# Reshaping a nanobody against a HicA family toxin

The target was a HicA family toxin from a type II toxin-antitoxin system.

Target sequence: MPPLAPVSWRELVKRFRELGFEGPYAGGRHPQMRRVDVTVVIPNQHEGDIGVGLLQRILRQAGVSRDEWLGQ

Starting nanobody, numbered sequentially along the chain: EVQLVESGGGLVQPGGSLRLSCAASGVDTSRSIMGWFRQAPGKGREFVATHVIWGSSTRTNYADSVKGRFTISRDNAGNSVYLQMNSLRAEDTAVYYCLFLRLFGRGSPKPEKYWGQGTQVTVSS

Predicted starting complex, target first:
Amino acid sequence: MPPLAPVSWRELVKRFRELGFEGPYAGGRHPQMRRVDVTVVIPNQHEGDIGVGLLQRILRQAGVSRDEWLGQ
Amino acid sequence: EVQLVESGGGLVQPGGSLRLSCAASGVDTSRSIMGWFRQAPGKGREFVATHVIWGSSTRTNYADSVKGRFTISRDNAGNSVYLQMNSLRAEDTAVYYCLFLRLFGRGSPKPEKYWGQGTQVTVSS
């Protein structure tokens, strides 16, 4: 299986939309994306690209497997 | 066209049990979410439970208010979803809606979301 790679904020949002998430929605200090069963907090757009470590934490919070994220 | 047929609602005393069923037709289920939402009078539709299939992987998710009391399951083909509702309380009274969310994969068409017409669950003495 290919390793996770850093992604841009826009690609993170696009990929989450393909997985059934909506948003991002403005909220407290950070935007949220919401699927029918789960809400995930994502970084603000101005915070640059998302490295692998942070991506892994976001995917875990969202309940998104590596296979789902990679589209396999 | 995707069709969802719900059943299993009814009137039950507190502490009782019901089993809801929902059958989906016209769908490929290999990358899909099925689940249950509920809506009490005058309130919005709230999440209850989901069952996710992605290829050979499956996962379940529950609202905190139902964990330990409700169990979601899905048949082997993935076309039907069930909600076993135990230890029912008055606060569980609502119309329960089946959800089907079709996922297509990376770079594919937007996910498609479908709702059933609802089945009434009433928990009352």

All the structures and binding outcomes described here came from computation, and none was measured.

## Aromatic side chains in CDR2 and CDR3

The first candidate carried W54Y/L101F. The nanobody's Trp54, in CDR2, lay against the target's Leu19, Glu68 and Gly71 and hydrogen-bonded to the Gln72 backbone, while Leu101, in CDR3, rested on target Arg35. The pair was predicted to improve binding and became the running best. Tyr54 kept the packing without the hydrogen bond, and Phe101 settled on the target's Gly20 and Val36. A flat ring may cover that patch better than leucine, though either mutation could explain the gain.

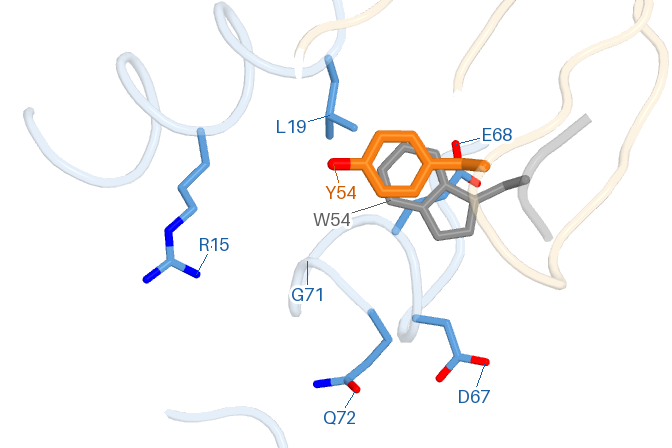
W54Y, with the old side chain in gray, the new one in orange, and target residues including Leu19, Glu68 and Gly71 in blue. Here and below, any dashes link polar atoms that lie close in one sampled model; a bond that most other predictions lack is treated as absent in the text.

R31T/T50L replaced two hydrogen-bonding residues: Arg31 in CDR1 reached the target's Gln72 backbone, and Thr50 in CDR2 bonded to and packed against target Asp37. This was predicted to impair binding severely, and no reliable pose emerged. Leucine cannot hydrogen-bond to a carboxylate and threonine is much shorter than arginine, so both links were probably at risk.

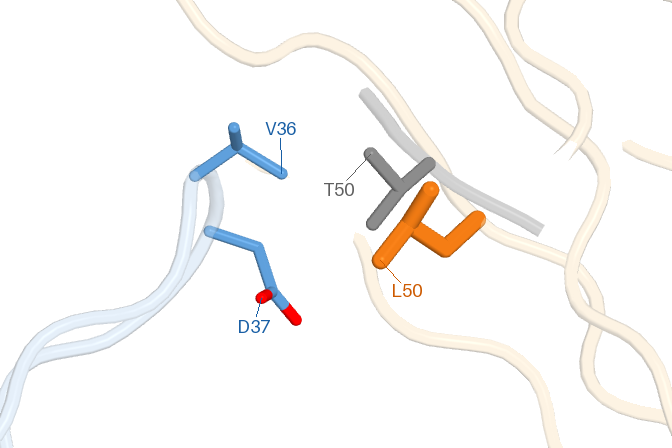
T50L beside the target's Val36 and Asp37.

## The CDR2 face near the target's Gly63 and Glu68

Next came R59N/S108G. Arg59 in CDR2 formed a salt bridge with target Glu68 and packed and hydrogen-bonded at Gly63, but also sat near the positive Arg35. Ser108 in CDR3 had no lasting contact. The mutations were predicted to improve binding, and both entered the running best. Asn59 kept the bond to the Gly63 backbone, and Gly108 only grazed target Glu18. Relief of charge repulsion may have helped in this pose, as may a more flexible CDR3.

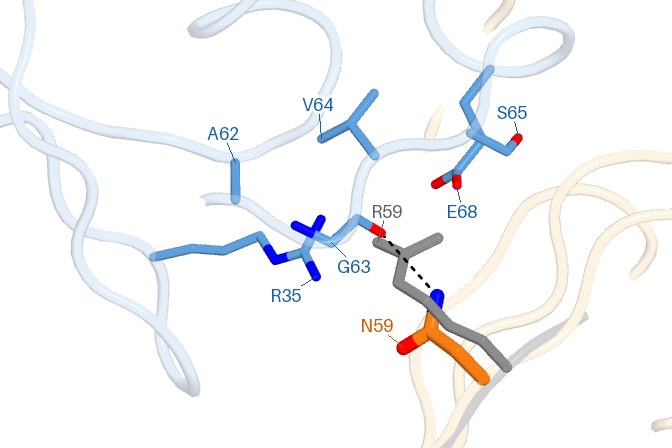
R59N among the target's Arg35, Gly63 and Glu68.

V52Y/N59R enlarged CDR2's Val52, which only brushed the target's Arg35, Asp37 and Glu68, and restored arginine in place of Asn59, the partner of Gly63. It was predicted to impair binding and was set aside. Tyr52 packed and hydrogen-bonded with Glu68, and Arg59 regained its salt bridge along with its proximity to Arg35. The nanobody's Ser57 lost a hydrogen bond to target Ser65, and Asn61 stopped packing on Asp37, so the bulkier pair may have unsettled its neighbors.

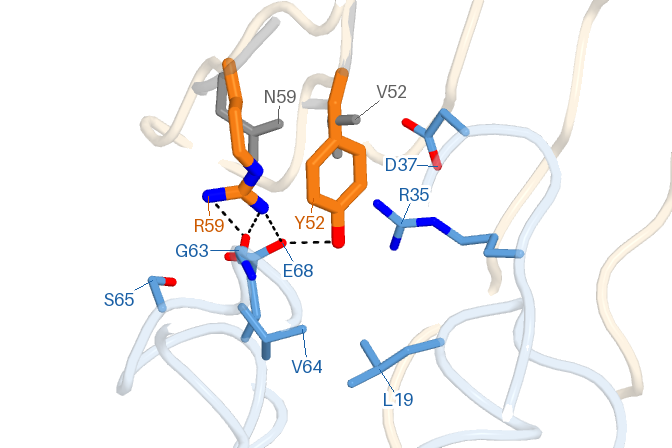
V52Y and N59R with the target's Arg35, Asp37, Gly63 and Glu68.

## Position 54 and the contacts along CDR3

In the running best, Tyr54 packed against the target's Leu19, Glu68 and Gly71 and hydrogen-bonded to Arg15, while CDR3's Pro111 lay on Glu18 and Gly20. Changing both, with Y54E/P111S, was predicted to impair binding greatly. The complex could not be modelled with confidence. Plausibly, a glutamate was unwelcome near target Glu68, and serine lacked proline's packing and rigidity.

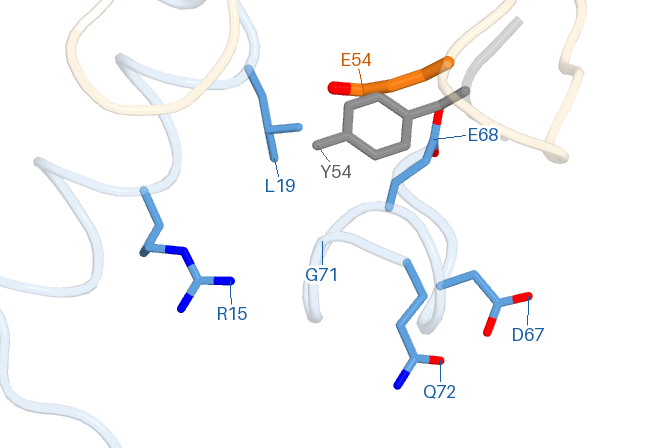
Y54E near the target's Arg15, Leu19, Asp67 and Glu68.

T50P/Y54N/L99N altered Thr50 at target Asp37, the Tyr54 ring over Leu19 and Glu68, and CDR3's Leu99 against Val36. The three together were predicted to impair binding sharply, leaving no trustworthy pose. Proline has no hydroxyl to offer Asp37, and small, polar asparagines would be poor substitutes for packing side chains, but the blame could not be divided.

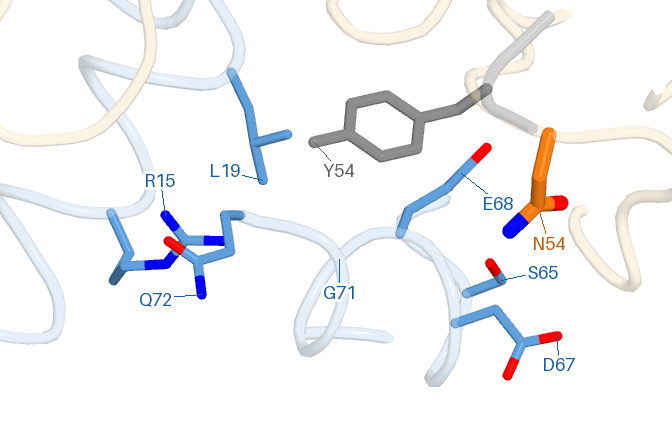
Y54N with the target's Leu19, Glu68 and Gly71.

G105R/K113T lay entirely in CDR3, where Gly105 skimmed target Arg15 and Lys113 leaned on Val36. The candidate was predicted to impair binding heavily, and its placement was uncertain. Threonine may have been too short to replace the lysine, or the new arginine may have been hard to accommodate in this setting.

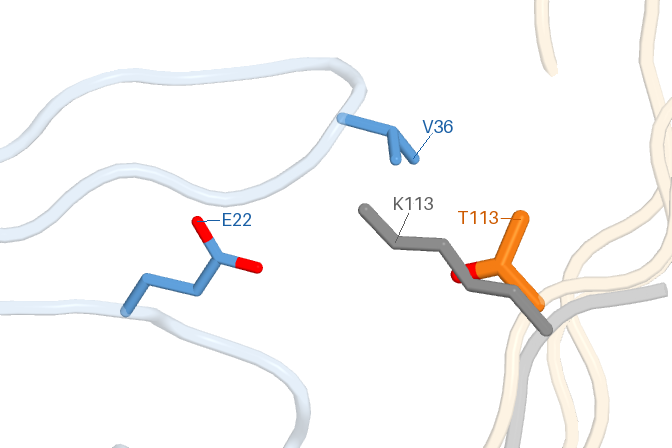
K113T alongside the target's Glu22 and Val36.

I33R/G105Q/G108N replaced CDR1's Ile33, which packed on target Arg35, and the two glycines that lightly touched Arg15 and Glu18. Here the mutations were predicted to impair binding by a wide margin, with no dependable pose. Arg33 would have brought positive charge toward Arg35, and losing the glycines may have restricted the bends available to CDR3.

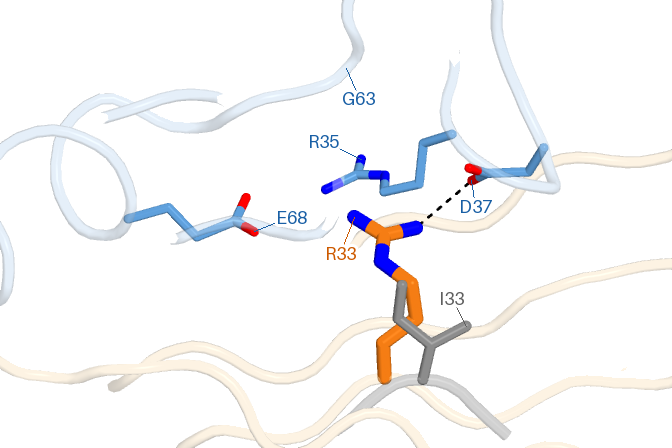
I33R near the target's Arg35, Asp37 and Glu68.

Y54G/G107Y/P111I removed the Tyr54 ring, added bulk at Gly107, whose backbone hydrogen-bonded to target Glu18, and replaced Pro111 on Glu18 and Gly20. This combination was predicted to impair binding drastically and gave no convincing complex. Glycine would leave the ring's patch uncovered, while the other mutations probably disturbed the shape of CDR3.

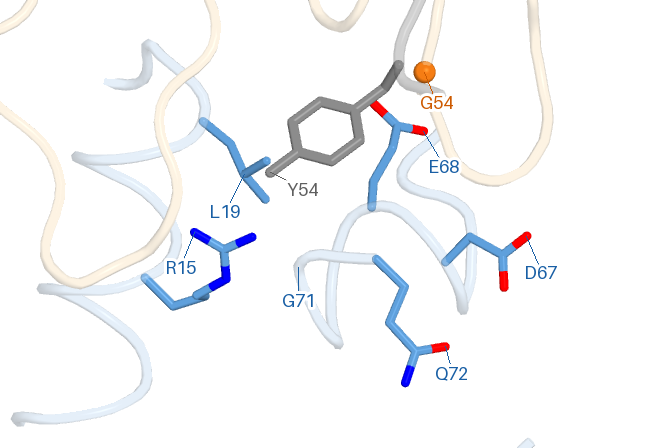
Y54G, overlaid on the earlier pose, with the target's Leu19, Glu68 and Gly71.

## The CDR3 tip beside the target's Arg15 and Glu18

The nanobody's Arg106 packed against target Arg15, despite their like charges, and hydrogen-bonded to the Leu70 backbone. R106S/G107S changed it together with Gly107, the partner of Glu18, and was predicted to impair binding substantially. Ser106 rested on Glu18, Ser107 made no stable contact, and Pro111 came away from Glu18 and Gly20. The loop seemed to have lost its seating.

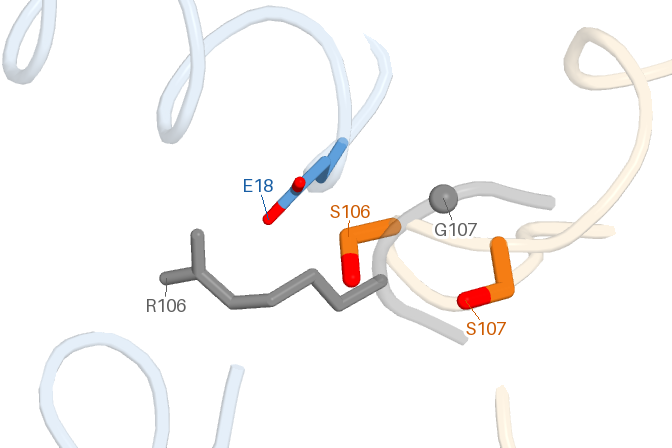
R106S and G107S beside target Glu18, with the old binder overlaid on the new pose.

R106I/G108Y put isoleucine in place of that same arginine and tyrosine in place of Gly108, at the edge of target Glu18. It was predicted to impair binding, though less severely. Neither new side chain held on to the target, and Gly107 lost its hydrogen bond. The nanobody's Phe104 picked up packing and a backbone hydrogen bond with Glu18, perhaps cushioning the loss.

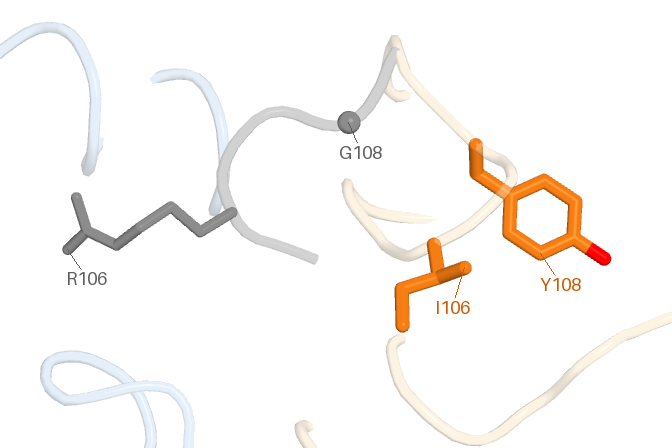
R106I and G108Y, with the old binder overlaid on the new pose and no target residue close enough to draw.

R106G/P111D paired removal of the arginine's side chain with a negative charge where Pro111 met target Glu18 and Gly20. The result was predicted to impair binding markedly. Gly106 hardly reached the target's Arg17 and Glu18, Asp111 had no steady partner, and Gly107 again lost its bond. Repulsion from Glu18 may have compounded the loss of Arg106's reach.

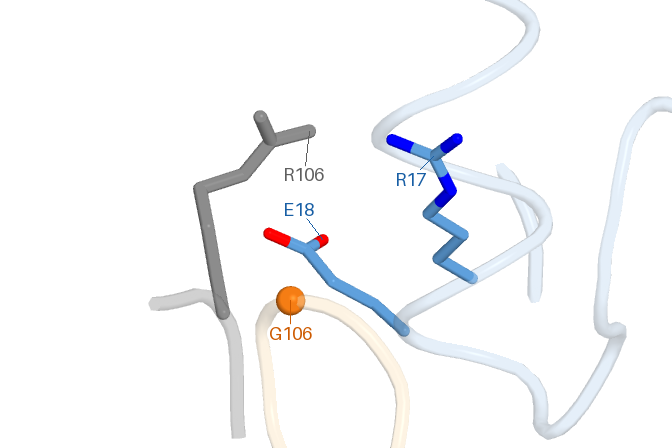
R106G near the target's Arg17 and Glu18, with the old binder overlaid on the new pose.

## Packing around the target's Leu19 and Val36

Y54L/L99V/R106S shrank Tyr54 over target Leu19, Glu68 and Gly71, Leu99 on Val36, and Arg106 at Arg15 and Leu70. The trio was predicted to impair binding strongly. Leu54 kept only Glu68, Val99 lost steady contact, and Ser106 merely grazed Arg15 and Glu18. Each replacement appeared too short to do its predecessor's job.

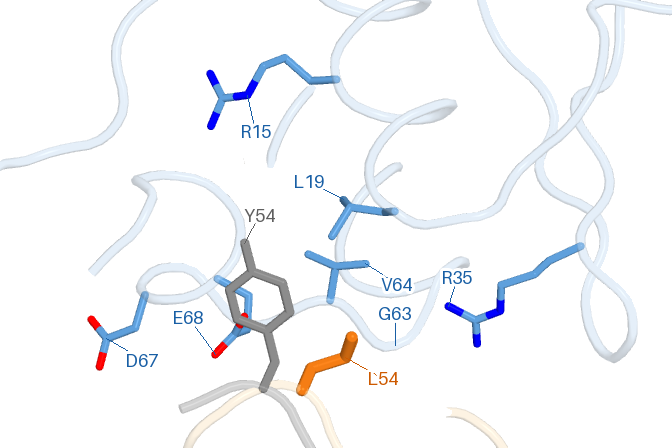
Y54L with the target's Arg15, Leu19 and Glu68.

I33L/F101W changed the branching of Ile33, against target Arg35, and enlarged Phe101, on Gly20 and Val36. Though chemically conservative, it was predicted to impair binding severely. Trp101 kept the old contacts and added Arg35, but Leu33 made only glancing ones and Tyr54 lost target Leu19. Shape may matter closely here, although these changes did not fully explain so large a drop.

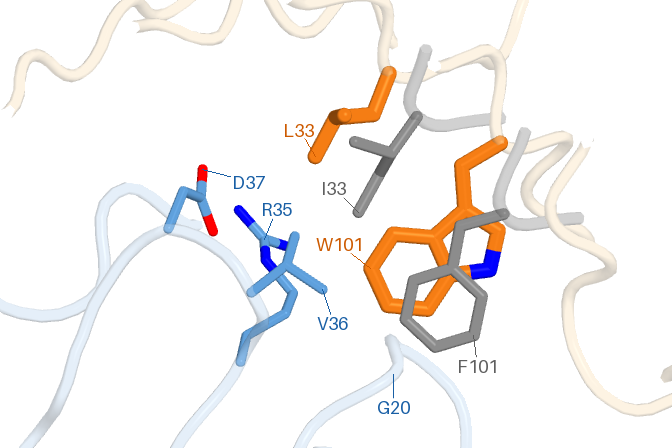
F101W and I33L around the target's Gly20, Arg35, Val36 and Asp37.

## The target's C-terminal stretch and Asp37

V52Y/N59R/G105R combined mutations seen earlier. Val52 was barely in contact with the target's Arg35, Asp37 and Glu68, Asn59 bonded to the Gly63 backbone, and Gly105 skimmed Arg15. Together they were predicted to improve binding greatly, and this candidate became the running best.

The pose shifted. Tyr52 packed and hydrogen-bonded with target Ser65 and Glu68, and Arg105 reached the Gln72 backbone. Arg59, still near Arg35, now formed its salt bridge with Asp37, while Tyr54 left Leu19 and lay against Asp67, Glu68 and Gln72. Since V52Y/N59R alone had fared worse on the same background, G105R made the difference, perhaps by securing the new pose. It had fared badly with K113T, however, so its value apparently depended on its company.

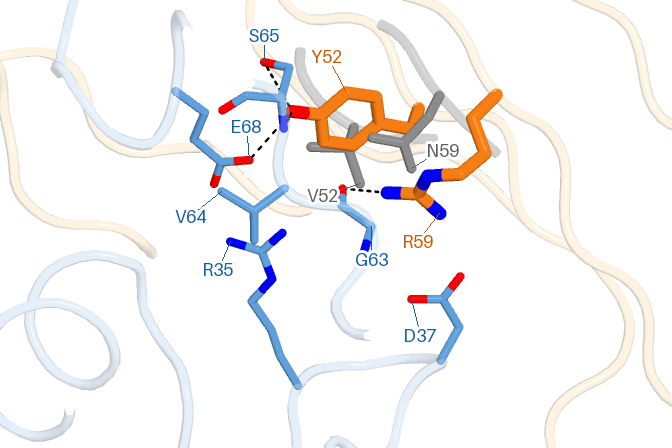
V52Y and N59R with the target's Asp37, Gly63, Ser65 and Glu68.

Y54L/F104Y was built on this new pose, in which Tyr54 covered target Asp67, Glu68 and Gln72, and CDR3's Phe104 covered Glu18, Leu19 and Gly71. It was predicted to impair binding. Tyr104 matched the phenylalanine's contacts, but Leu54 retained only Glu68, Tyr52 loosened from Ser65, and Arg105 lost its bond to Gln72. The missing ring at position 54 was the likelier cause.

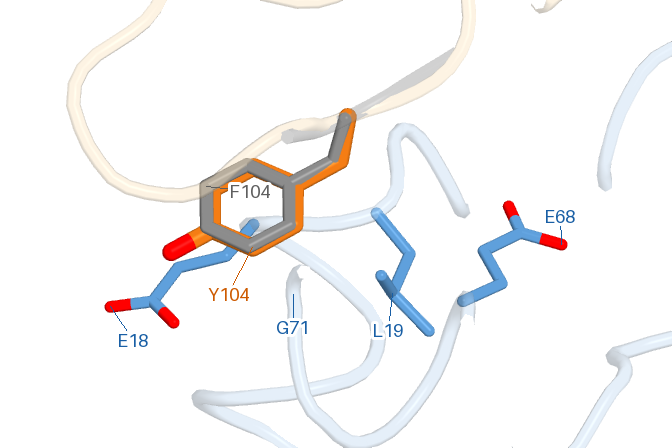
F104Y against the target's Glu18, Leu19, Glu68 and Gly71.

T50K/F104Y repeated the mutation at Phe104 and replaced Thr50, the hydrogen-bonding partner of target Asp37. It was predicted to leave binding about the same, so the running best stood. Tyr104 again kept its packing, and Lys50 formed a salt bridge with Asp37. That gain may have been cancelled as the nanobody's Asn61 lost a hydrogen bond to Asp37 and Ile33 left Val36.

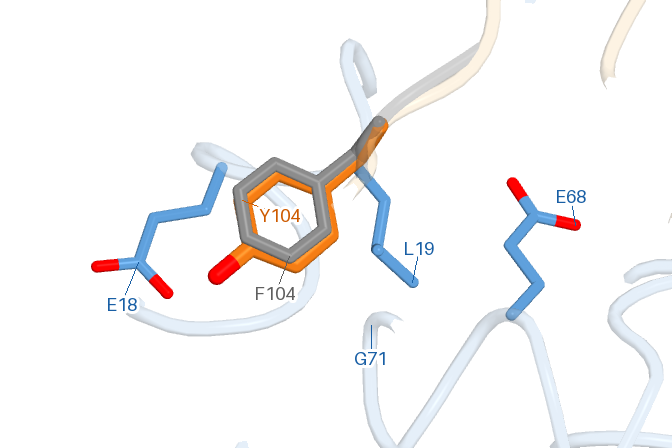
F104Y beside the target's Glu18, Leu19 and Gly71.

Y52V/F104G removed two rings, Tyr52 from target Ser65 and Glu68, and Phe104 from Glu18, Leu19 and Gly71. This was predicted to impair binding greatly. Both replacements made only faint contact. Ile33 returned to target Arg35 and Tyr54 to Leu19, suggesting that one or both rings had helped hold the shifted pose.

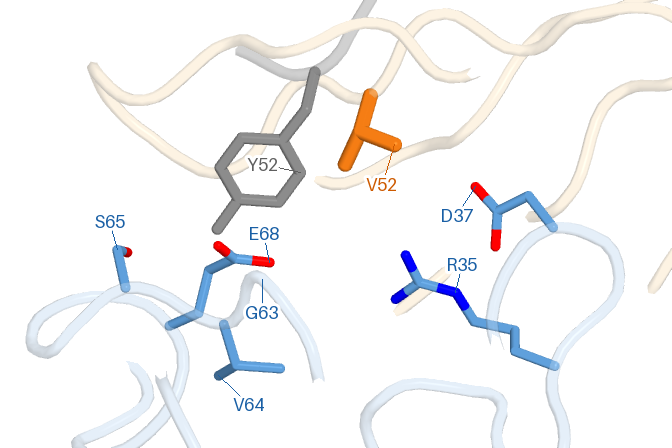
Y52V with the target's Arg35, Asp37, Ser65 and Glu68.

## What this target asks of a binder

The best design overall was the V52Y/N59R/G105R candidate. It differed from the start by V52Y/W54Y/L101F/G105R/S108G, with position 59 back at its original arginine. Its interface was modelled with confidence, and it was predicted to bind far better than the starting nanobody.

Final sequence: EVQLVESGGGLVQPGGSLRLSCAASGVDTSRSIMGWFRQAPGKGREFVATHYIYGSSTRTNYADSVKGRFTISRDNAGNSVYLQMNSLRAEDTAVYYCLFFRLFRRGGPKPEKYWGQGTQVTVSS

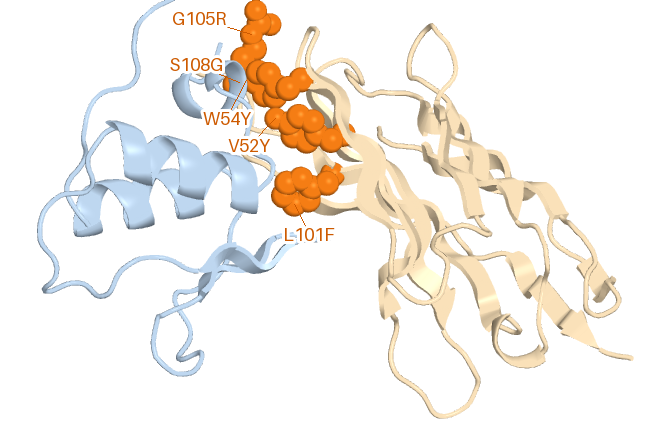
The final complex, with the target in pale blue, the binder in pale orange and side chains that differ from the start as orange spheres.

The predictions favored aromatic rings across the interface: Tyr52 for the target's Ser65 and Glu68, Tyr54 for Asp67, Glu68 and Gln72, Phe101 for Gly20, Arg35 and Val36, and phenylalanine or tyrosine at 104 for Glu18, Leu19 and Gly71. Target Val36 was also met by the nanobody's hydrophobic Ile33, Phe37 and Leu99.

Target Asp37 suited hydrogen-bond donors and positive charge, supplied by Thr50, Arg59 and Asn61, with Phe47 packed alongside. The backbone from target Leu70 to Gln72 suited the long reach of the nanobody's Arg31, Arg105 and Arg106. Tyr52 and Arg59 paid off only when Arg105 joined them.

The predictions argued against non-aromatic residues at 54, shorter ones at 106, leucine or proline at 50, and replacing Ile33, Gly107 or Pro111. Each of those warnings came from mutations made in combination, so they mark positions to treat with care without fixing the cost of any single change.